User: The target is a MaoC family dehydratase from Alphaproteobacteria.

Target sequence: MTARIDKGETAAPKPGRRLPPGMHGFDSLAPGDHVITAELVVTADMVDRFADLSGDRFELHMSDEAARELGFPARVAHGLLVLSLIDGLKNQAPAQLSAIATLNWDMGFRKPVLLGDSLQAEYRLQSKRLASDGKRGIAVFAVTARNQRDEVVQTGQTTLMMRR

Starting minibinder: DKEYDELPREAYYIFSHEDANSPEVLRELLRRAEALRRKFEGQGDGEKVRTLKRLAKIARRYLRRAEARERQ

Co-folded model of the target and the binder:
Amino acid sequence: MTARIDKGETAAPKPGRRLPPGMHGFDSLAPGDHVITAELVVTADMVDRFADLSGDRFELHMSDEAARELGFPARVAHGLLVLSLIDGLKNQAPAQLSAIATLNWDMGFRKPVLLGDSLQAEYRLQSKRLASDGKRGIAVFAVTARNQRDEVVQTGQTTLMMRR
Amino acid sequence: DKEYDELPREAYYIFSHEDANSPEVLRELLRRAEALRRKFEGQGDGEKVRTLKRLAKIARRYLRRAEARERQ
Repeated sequence: MTARIDKGETAAPKPGRRLPPGMHGFDSLAPGDHVITAELVVTADMVDRFADLSGDRFELHMSDEAARELGFPARVAHGLLVLSLIDGLKNQAPAQLSAIATLNWDMGFRKPVLLGDSLQAEYRLQSKRLASDGKRGIAVFAVTARNQRDEVVQTGQTTLMMRR
Repeated sequence: DKEYDELPREAYYIFSHEDANSPEVLRELLRRAEALRRKFEGQGDGEKVRTLKRLAKIARRYLRRAEARERQ
């Protein structure tokens, strides 16, 4: 726990199997199976490039001074950049999900992510069903992203279309 | 700064892949992060210094894990 333990420790490890390195298809997964990504440091370059790409240059993201005037200690990464990074973390994790496409993201932005923070994500299978064609799987994963203080910064679900 | 821009992506790849993150690779990553941090401290670039300090802290943790793996 700690990593995360108080007296009477607040969070127990979640049940289920941490997926071993390698490719995992729909049929091999069971609810509770999960992927934990490595840690990524959020940089100014990432934020600046995302601002250029997206057109979102709101001053909170672009200037420490503006961020401090709004009550943040430093520039805040775009919520959609953080979500994009969370998806990318999955794509480079040692355990890979054999996905064809992302069908949905349903995410809440819980805490700001500052430049210099780190991100780490957990993808945990909640449910799965066969697609209507019977040839592909539809899997819903709970997604939790945490910073270097083990605080949840984004959380929700993604739905993946998977190879069997 | 090209090395500064590339180092976080290189680090993430290294952290993600146990077959690519030997103690030797992680020590070199740490050395590079610390060298860049000293450079940017000399320039007064607090944002880059904070980022590199975080990166170095993570690299040290991964190095300890890698060293433990080699002892097993």

Expert: Every structure and binding change here is predicted by a computational model, not measured.

User: What does changing the binder's tyrosine 12 to asparagine do?

Expert: It is predicted to stabilize the complex and becomes the reference. On helix 1, Tyr12 lies against target Ala38, Glu39, Leu40, Leu89 and Gln92, hydrogen bonding to Leu89's backbone. Asn12 keeps only Leu40 but bonds to the target's Val41 backbone, while binder Ser16 gains a bond to Gln92. Well-placed polar groups may matter more here than bulk.

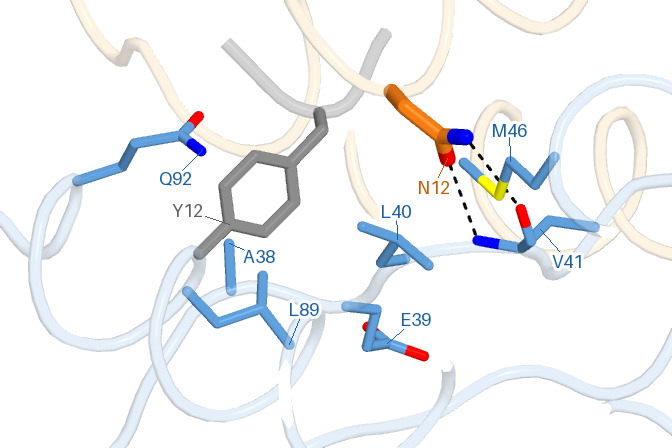
Tyrosine 12 (gray) to asparagine (orange), with target residues including Leu40, Val41 and Gln92 in blue. The close-ups each come from a single predicted structure, whose polar contacts are dashed; the text goes by what most predictions agree on, which may be fewer bonds.

User: And glutamate 47 to alanine?

Expert: It ranks about the same, so the reference stays. Glu47, on helix 3, touches target Leu115 but sits near the negative Asp64. Alanine gives up both the packing and the repulsion, which may cancel out.

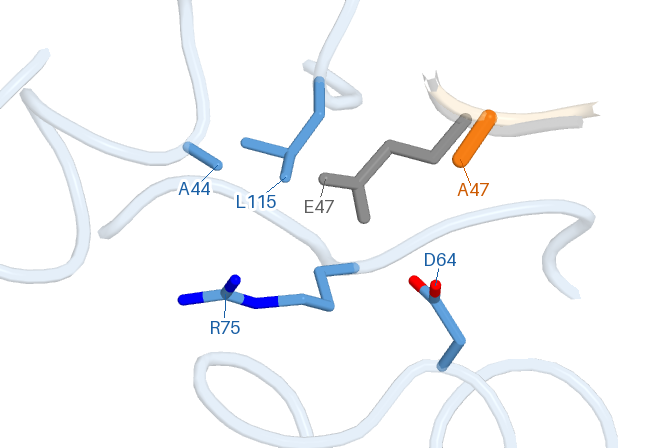
Glutamate 47 to alanine near target Asp64, Arg75 and Leu115.

User: What about phenylalanine 15 to methionine, glutamate 47 to aspartate and arginine 50 to tyrosine?

Expert: Predicted affinity is far lower. Asp47 remains near target Asp64 but loses Leu115, and Met15 stays peripheral. Although Tyr50 meets target Gly116, binder Arg54 and Leu55 lose target Ser118 and Val41 respectively. The blame cannot be assigned to one change.

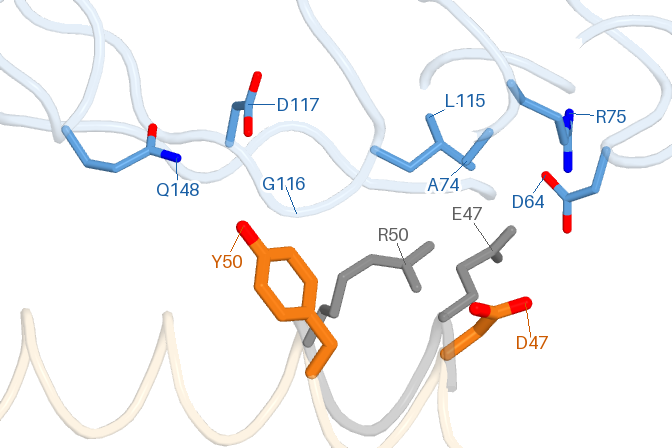
Arginine 50 to tyrosine and glutamate 47 to aspartate near target Asp64, Leu115 and Gly116.

User: Phenylalanine 15 to tyrosine, leucine 55 to methionine and arginine 61 to isoleucine?

Expert: This scores far below the reference, with no reliable bound arrangement. In the reference, Leu55 rests on target Val41 and Arg61 pairs with target Glu39. Isoleucine cannot form that salt bridge, which may contribute.

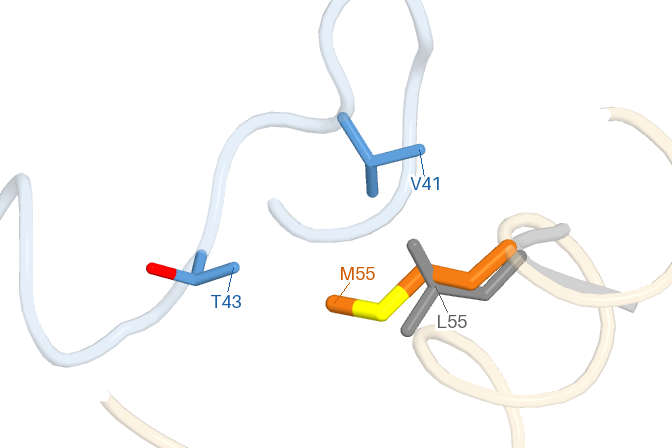
Leucine 55 to methionine beside target Val41 and Thr43.

User: How does arginine 54 to proline fare?

Expert: It ranks lower. Arg54 lies across target Val41, Ser118 and Gln148, whereas proline only grazes Gly116 and probably strains helix 3. A new salt bridge from binder Arg50 to target Asp64 apparently cannot compensate.

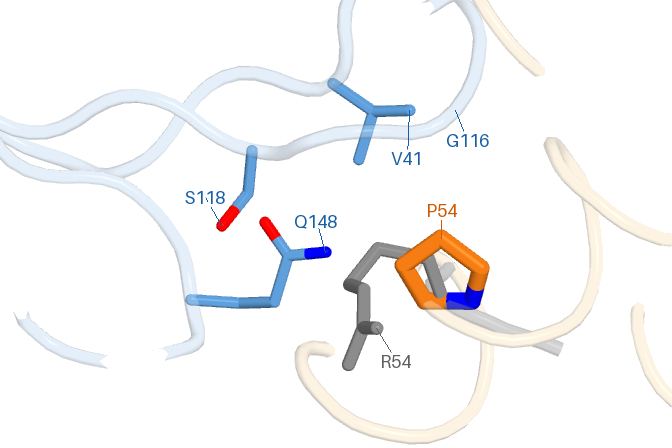
Arginine 54 to proline near target Val41, Gly116, Ser118 and Gln148.

User: Threonine 51 to glutamine, isoleucine 58 to tyrosine and tyrosine 62 to asparagine?

Expert: The result is expected to be a much weaker binder, and its placement is uncertain. Beforehand, Thr51 makes little contact, Ile58 rests against target Glu39, and Tyr62 hydrogen bonds to that glutamate. Larger residues at 51 and 58 might crowd the helix off the surface.

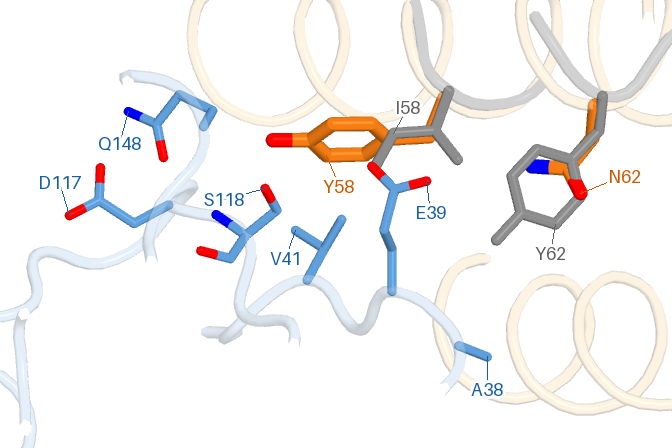
Isoleucine 58 to tyrosine and tyrosine 62 to asparagine, overlaid on the reference pose near target Glu39 and Val41.

User: What happens with histidine 17 to serine, arginine 50 to tryptophan and isoleucine 58 to serine?

Expert: They are predicted to destabilize the complex greatly, leaving no trustworthy pose. Binder His17 and Arg50 only brush the target in the reference, so Ile58's packing on target Glu39 is the clearest thing at stake, though tryptophan's bulk could also matter.

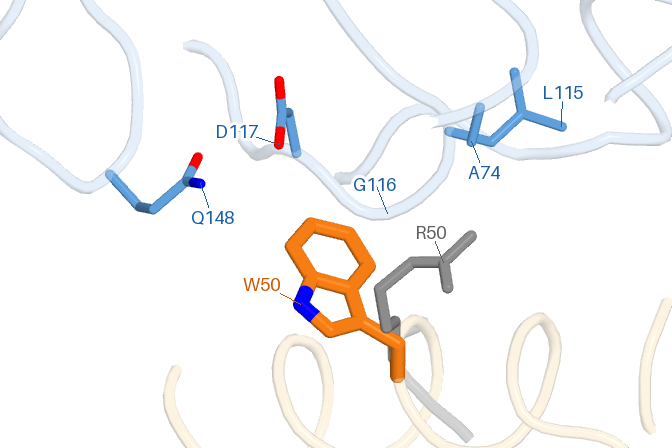
Arginine 50 to tryptophan, overlaid on the reference pose near target Ala74 and Leu115.

User: Phenylalanine 15 to tyrosine, threonine 51 to arginine and leucine 55 to arginine?

Expert: That design ranks far lower and cannot be placed with confidence. Binder Thr51 and Leu55 both face target Val41, a hydrophobic spot that probably accommodates long, charged side chains poorly. The change at 15 may share responsibility.

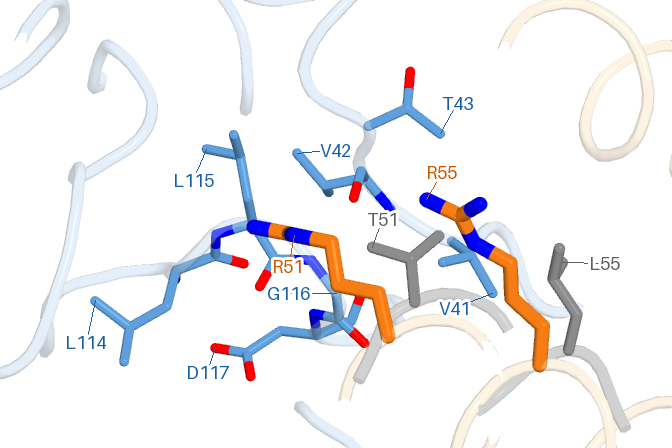
Threonine 51 and leucine 55 to arginine, overlaid on the reference pose near target Val41, Leu115 and Gly116.

User: And histidine 17 to asparagine, arginine 54 to histidine and arginine 61 to lysine?

Expert: Predicted affinity is lower. Lys61 preserves the salt bridge to target Glu39, and Asn17 makes no lasting contact. His54 bonds to the target's Gly116 backbone and keeps Gln148 but loses Val41 and Ser118. Binder Leu55 also leaves Val41, so thinner packing is a plausible cause.

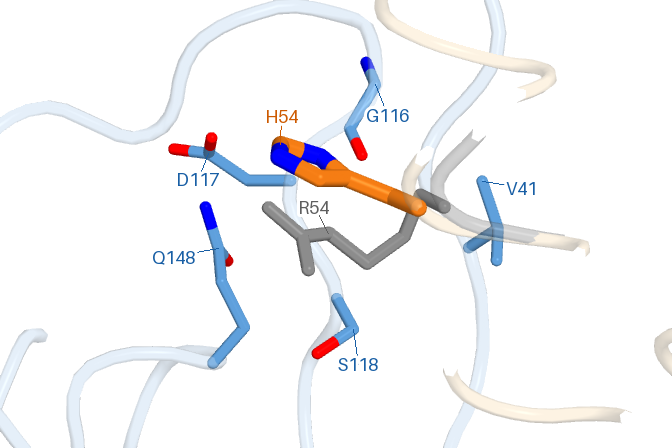
Arginine 54 to histidine near target Val41, Gly116 and Gln148.

User: Asparagine 12 to proline, phenylalanine 15 to asparagine and glutamate 47 to asparagine?

Expert: This round scores far below the reference. The binder shifts, bringing its Asn15 and His17 onto target Pro94. Pro12 loses the bond to the target's Val41 backbone, and Asn47 leaves target Leu115. Proline cannot donate a hydrogen bond and may also distort helix 1.

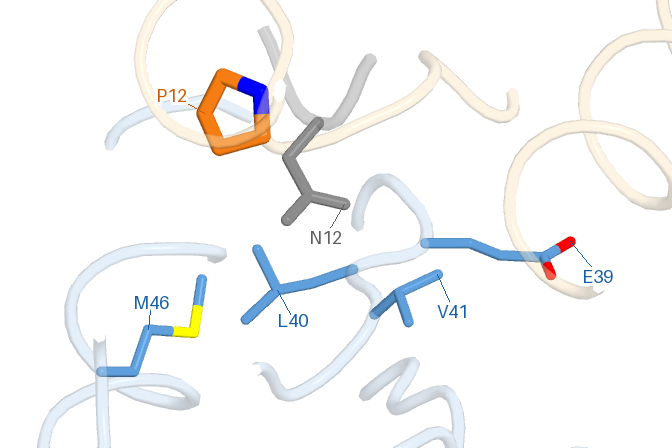
Asparagine 12 to proline beside target Glu39, Leu40 and Val41.

User: What about glutamate 47 to glutamine, arginine 54 to histidine and isoleucine 58 to glutamine?

Expert: A much weaker binder is expected, and no dependable pose emerges. The original side chains cover target Leu115, Val41 and Glu39 respectively, so replacing them together may loosen much of helix 3.

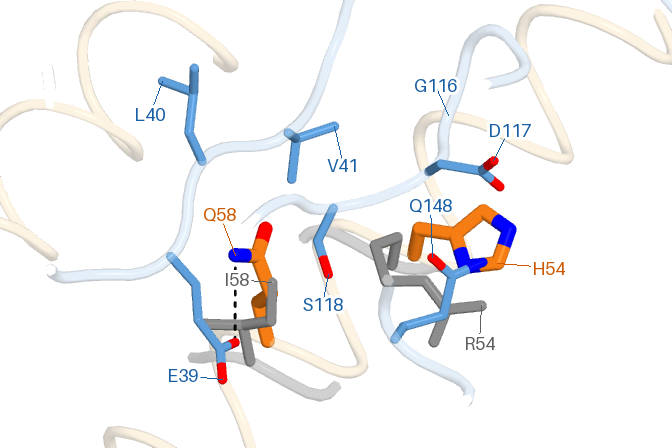
Arginine 54 to histidine and isoleucine 58 to glutamine near target Glu39, Val41 and Ser118.

User: Isoleucine 58 to serine by itself?

Expert: It is predicted to destabilize the complex. Serine trades packing against target Glu39 for a hydrogen bond to it, and binder Leu55 loses target Val41. Binder Arg54 also comes near the like-charged target Arg149. Position 58 seems to prefer nonpolar contact, even beside a glutamate.

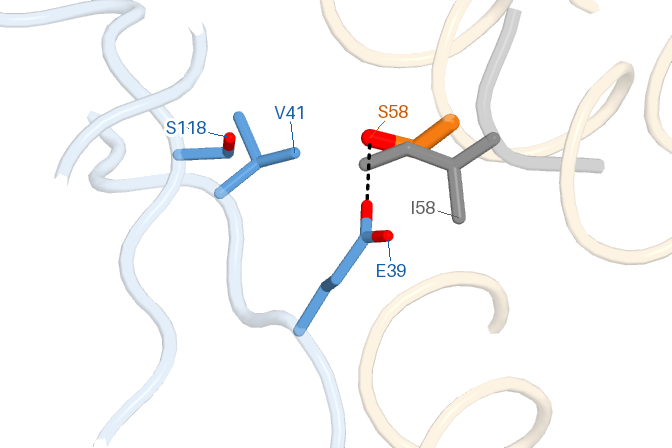
Isoleucine 58 to serine near target Glu39, Val41 and Ser118.

User: And leucine 55 to proline?

Expert: It ranks far lower. Proline still touches target Val41, and the only loss is binder Tyr62's bond to the target's Glu39 backbone. The contacts hardly explain so large a drop; disruption of helix 3 is likelier.

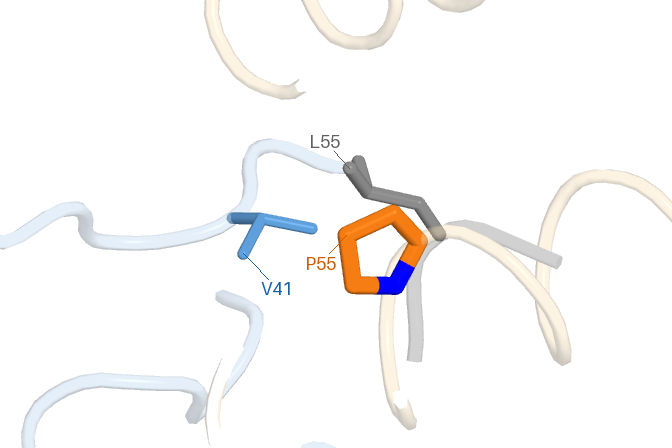
Leucine 55 to proline beside target Val41.

User: Arginine 9 to lysine, arginine 61 to lysine and tyrosine 62 to alanine?

Expert: This scores above the reference and replaces it. Lys61 keeps the salt bridge to target Glu39, but Ala62 drops tyrosine's hydrogen bonds to that residue. Lys9 loses a salt bridge to target Asp45 and stays near Arg49. These contacts do not account for the gain.

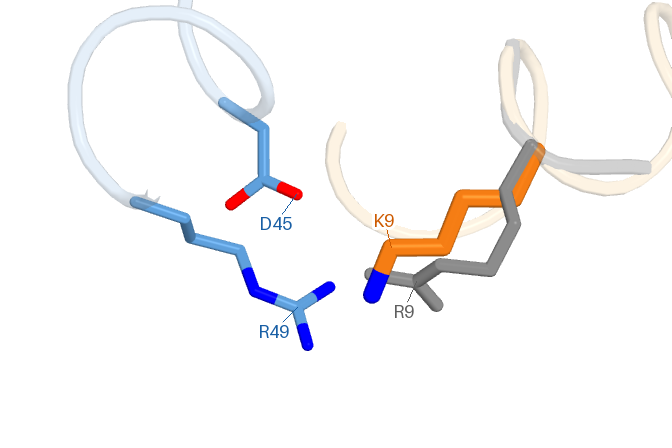
Arginine 9 to lysine near target Asp45 and Arg49.

User: How about proline 8 to glutamine, lysine 9 to glutamate and phenylalanine 15 to lysine?

Expert: Predicted affinity is far lower, with no convincing placement. Glutamate should relieve repulsion from target Arg49 but could repel target Asp45 instead. Binder Pro8 and Phe15 only skim the target in the reference, so the cause is unclear.

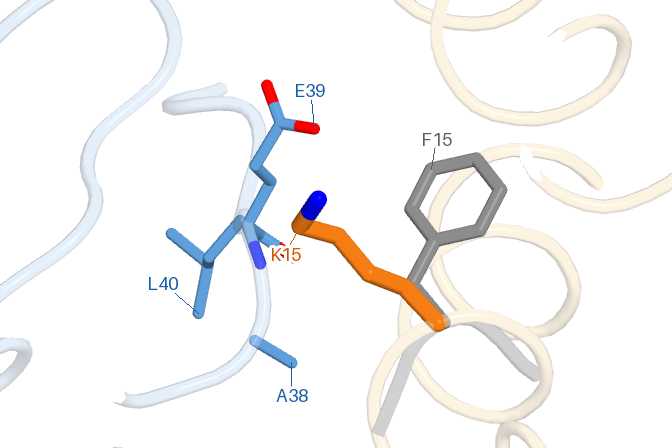
Phenylalanine 15 to lysine, overlaid on the reference pose near target Ala38, Glu39 and Leu40.

User: Phenylalanine 15 to lysine, glutamate 47 to arginine and isoleucine 58 to tyrosine?

Expert: Together they rank far lower, and the pose is unresolved. In the current reference, Glu47 forms a salt bridge with target Arg75, which arginine would tend to repel. Added charge at 15 or bulk at 58 could matter just as much.

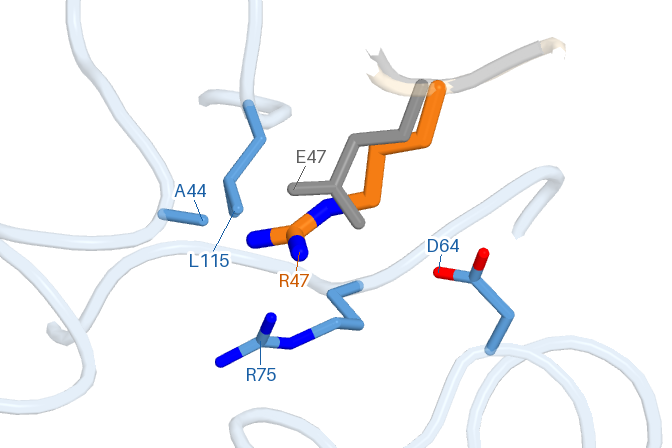
Glutamate 47 to arginine, overlaid on the reference pose near target Asp64, Arg75 and Leu115.

User: What does asparagine 12 to tryptophan do?

Expert: It is predicted to destabilize the complex greatly. Tryptophan keeps target Leu40 and reaches Leu85, Gly88 and Leu89, but forfeits the Val41 backbone bond. Binder Asp5 also returns near the negative target Asp45. As with tyrosine, broader packing seems a poor substitute for asparagine's compact polar fit.

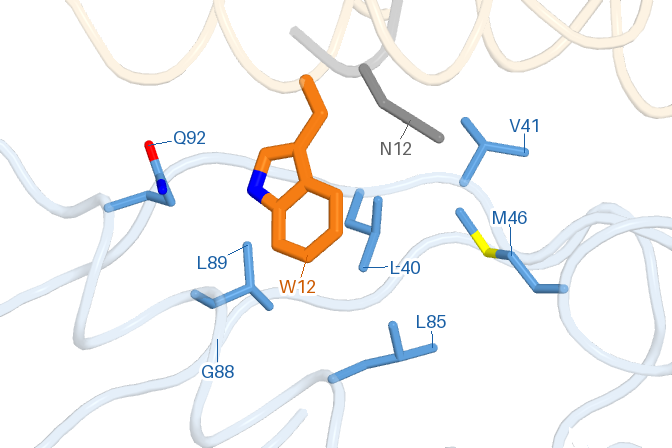
Asparagine 12 to tryptophan among target Leu40, Val41, Leu85 and Leu89.

User: Histidine 17 to arginine, leucine 55 to isoleucine and isoleucine 58 to valine?

Expert: This is expected to be a stronger binder and becomes the reference. Ile55 keeps target Val41 and Val58 keeps target Glu39, while Arg17 has no stable partner on the target. A subtly better fit is possible, but the contacts show no clear cause and no change is isolated.

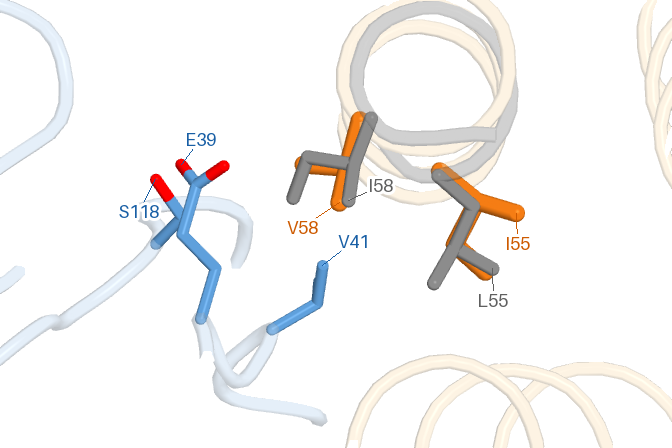
Isoleucine 58 to valine and leucine 55 to isoleucine near target Glu39, Val41 and Ser118.

User: Lysine 9 to aspartate, threonine 51 to tyrosine and arginine 54 to threonine?

Expert: That scores below the reference. Asp9 makes no regular contact, Tyr51 bonds to the target's Ala44 backbone, and Thr54 bonds to target Gly116 and Gln148. However, binder positions 54 and 55 both leave target Val41, and Glu47 loses target Arg75 and Leu115. Those losses may outweigh the new bonds.

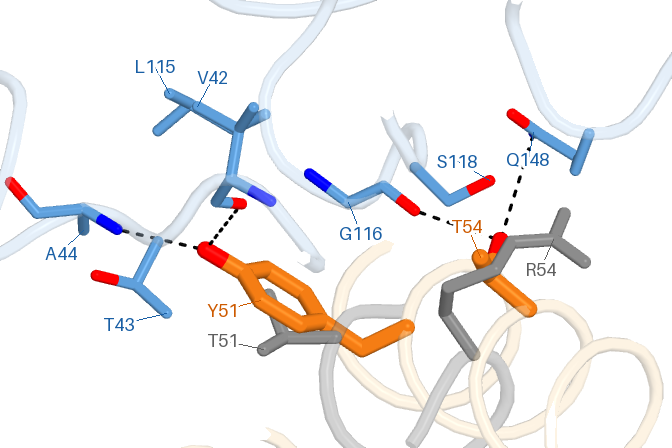
Arginine 54 to threonine and threonine 51 to tyrosine near target Ala44, Gly116 and Gln148.

User: Which design is best overall?

Expert: The reference from round 18, which ranks far higher than the start. It carries Asn12 from round 1, Lys9, Lys61 and Ala62 from round 14, and then Arg17, Ile55 and Val58.

Its sequence: DKEYDELPKEANYIFSREDANSPEVLRELLRRAEALRRKFEGQGDGEKVRTLKRIAKVARKALRRAEARERQ

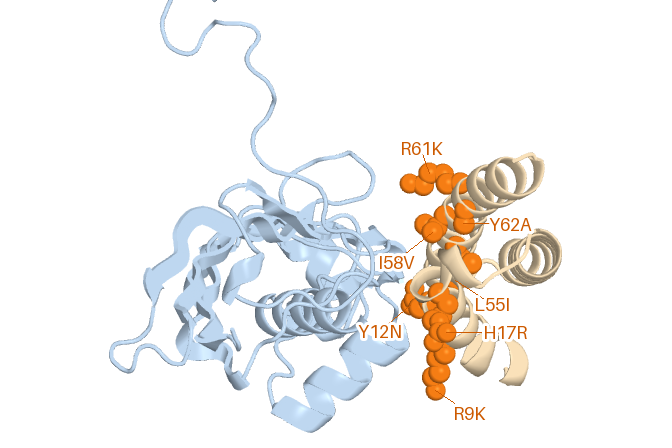
The final complex, with the target pale blue, the binder pale orange and side chains that differ from the start as orange spheres.

User: What does this target want from a binder?

Expert: The predictions favor two helices gripping the target's stretch from Glu39 to Val41. On helix 1, binder position 12 does best as asparagine, touching target Leu40 and bonding to the Val41 backbone. This is the only gain traced to a single change, and both aromatic alternatives rank lower.

On helix 3, they favor a long arginine at 54 across target Val41, Gly116, Ser118 and Gln148, branched hydrophobic residues at 55 and 58 against Val41 and Glu39, and a positive residue at 61 pairing with Glu39. Binder Glu47 reaches target Arg75 and Leu115, though alanine does about as well in an earlier reference. Binder Tyr62 appears dispensable.

The predictions disfavor proline at 54 or 55, serine at 58, and new hydrogen bonds that come at the cost of packing on target Val41. Binder Phe15 also merits caution despite its slight contact: every design replacing it ranks far lower, although it is never changed alone.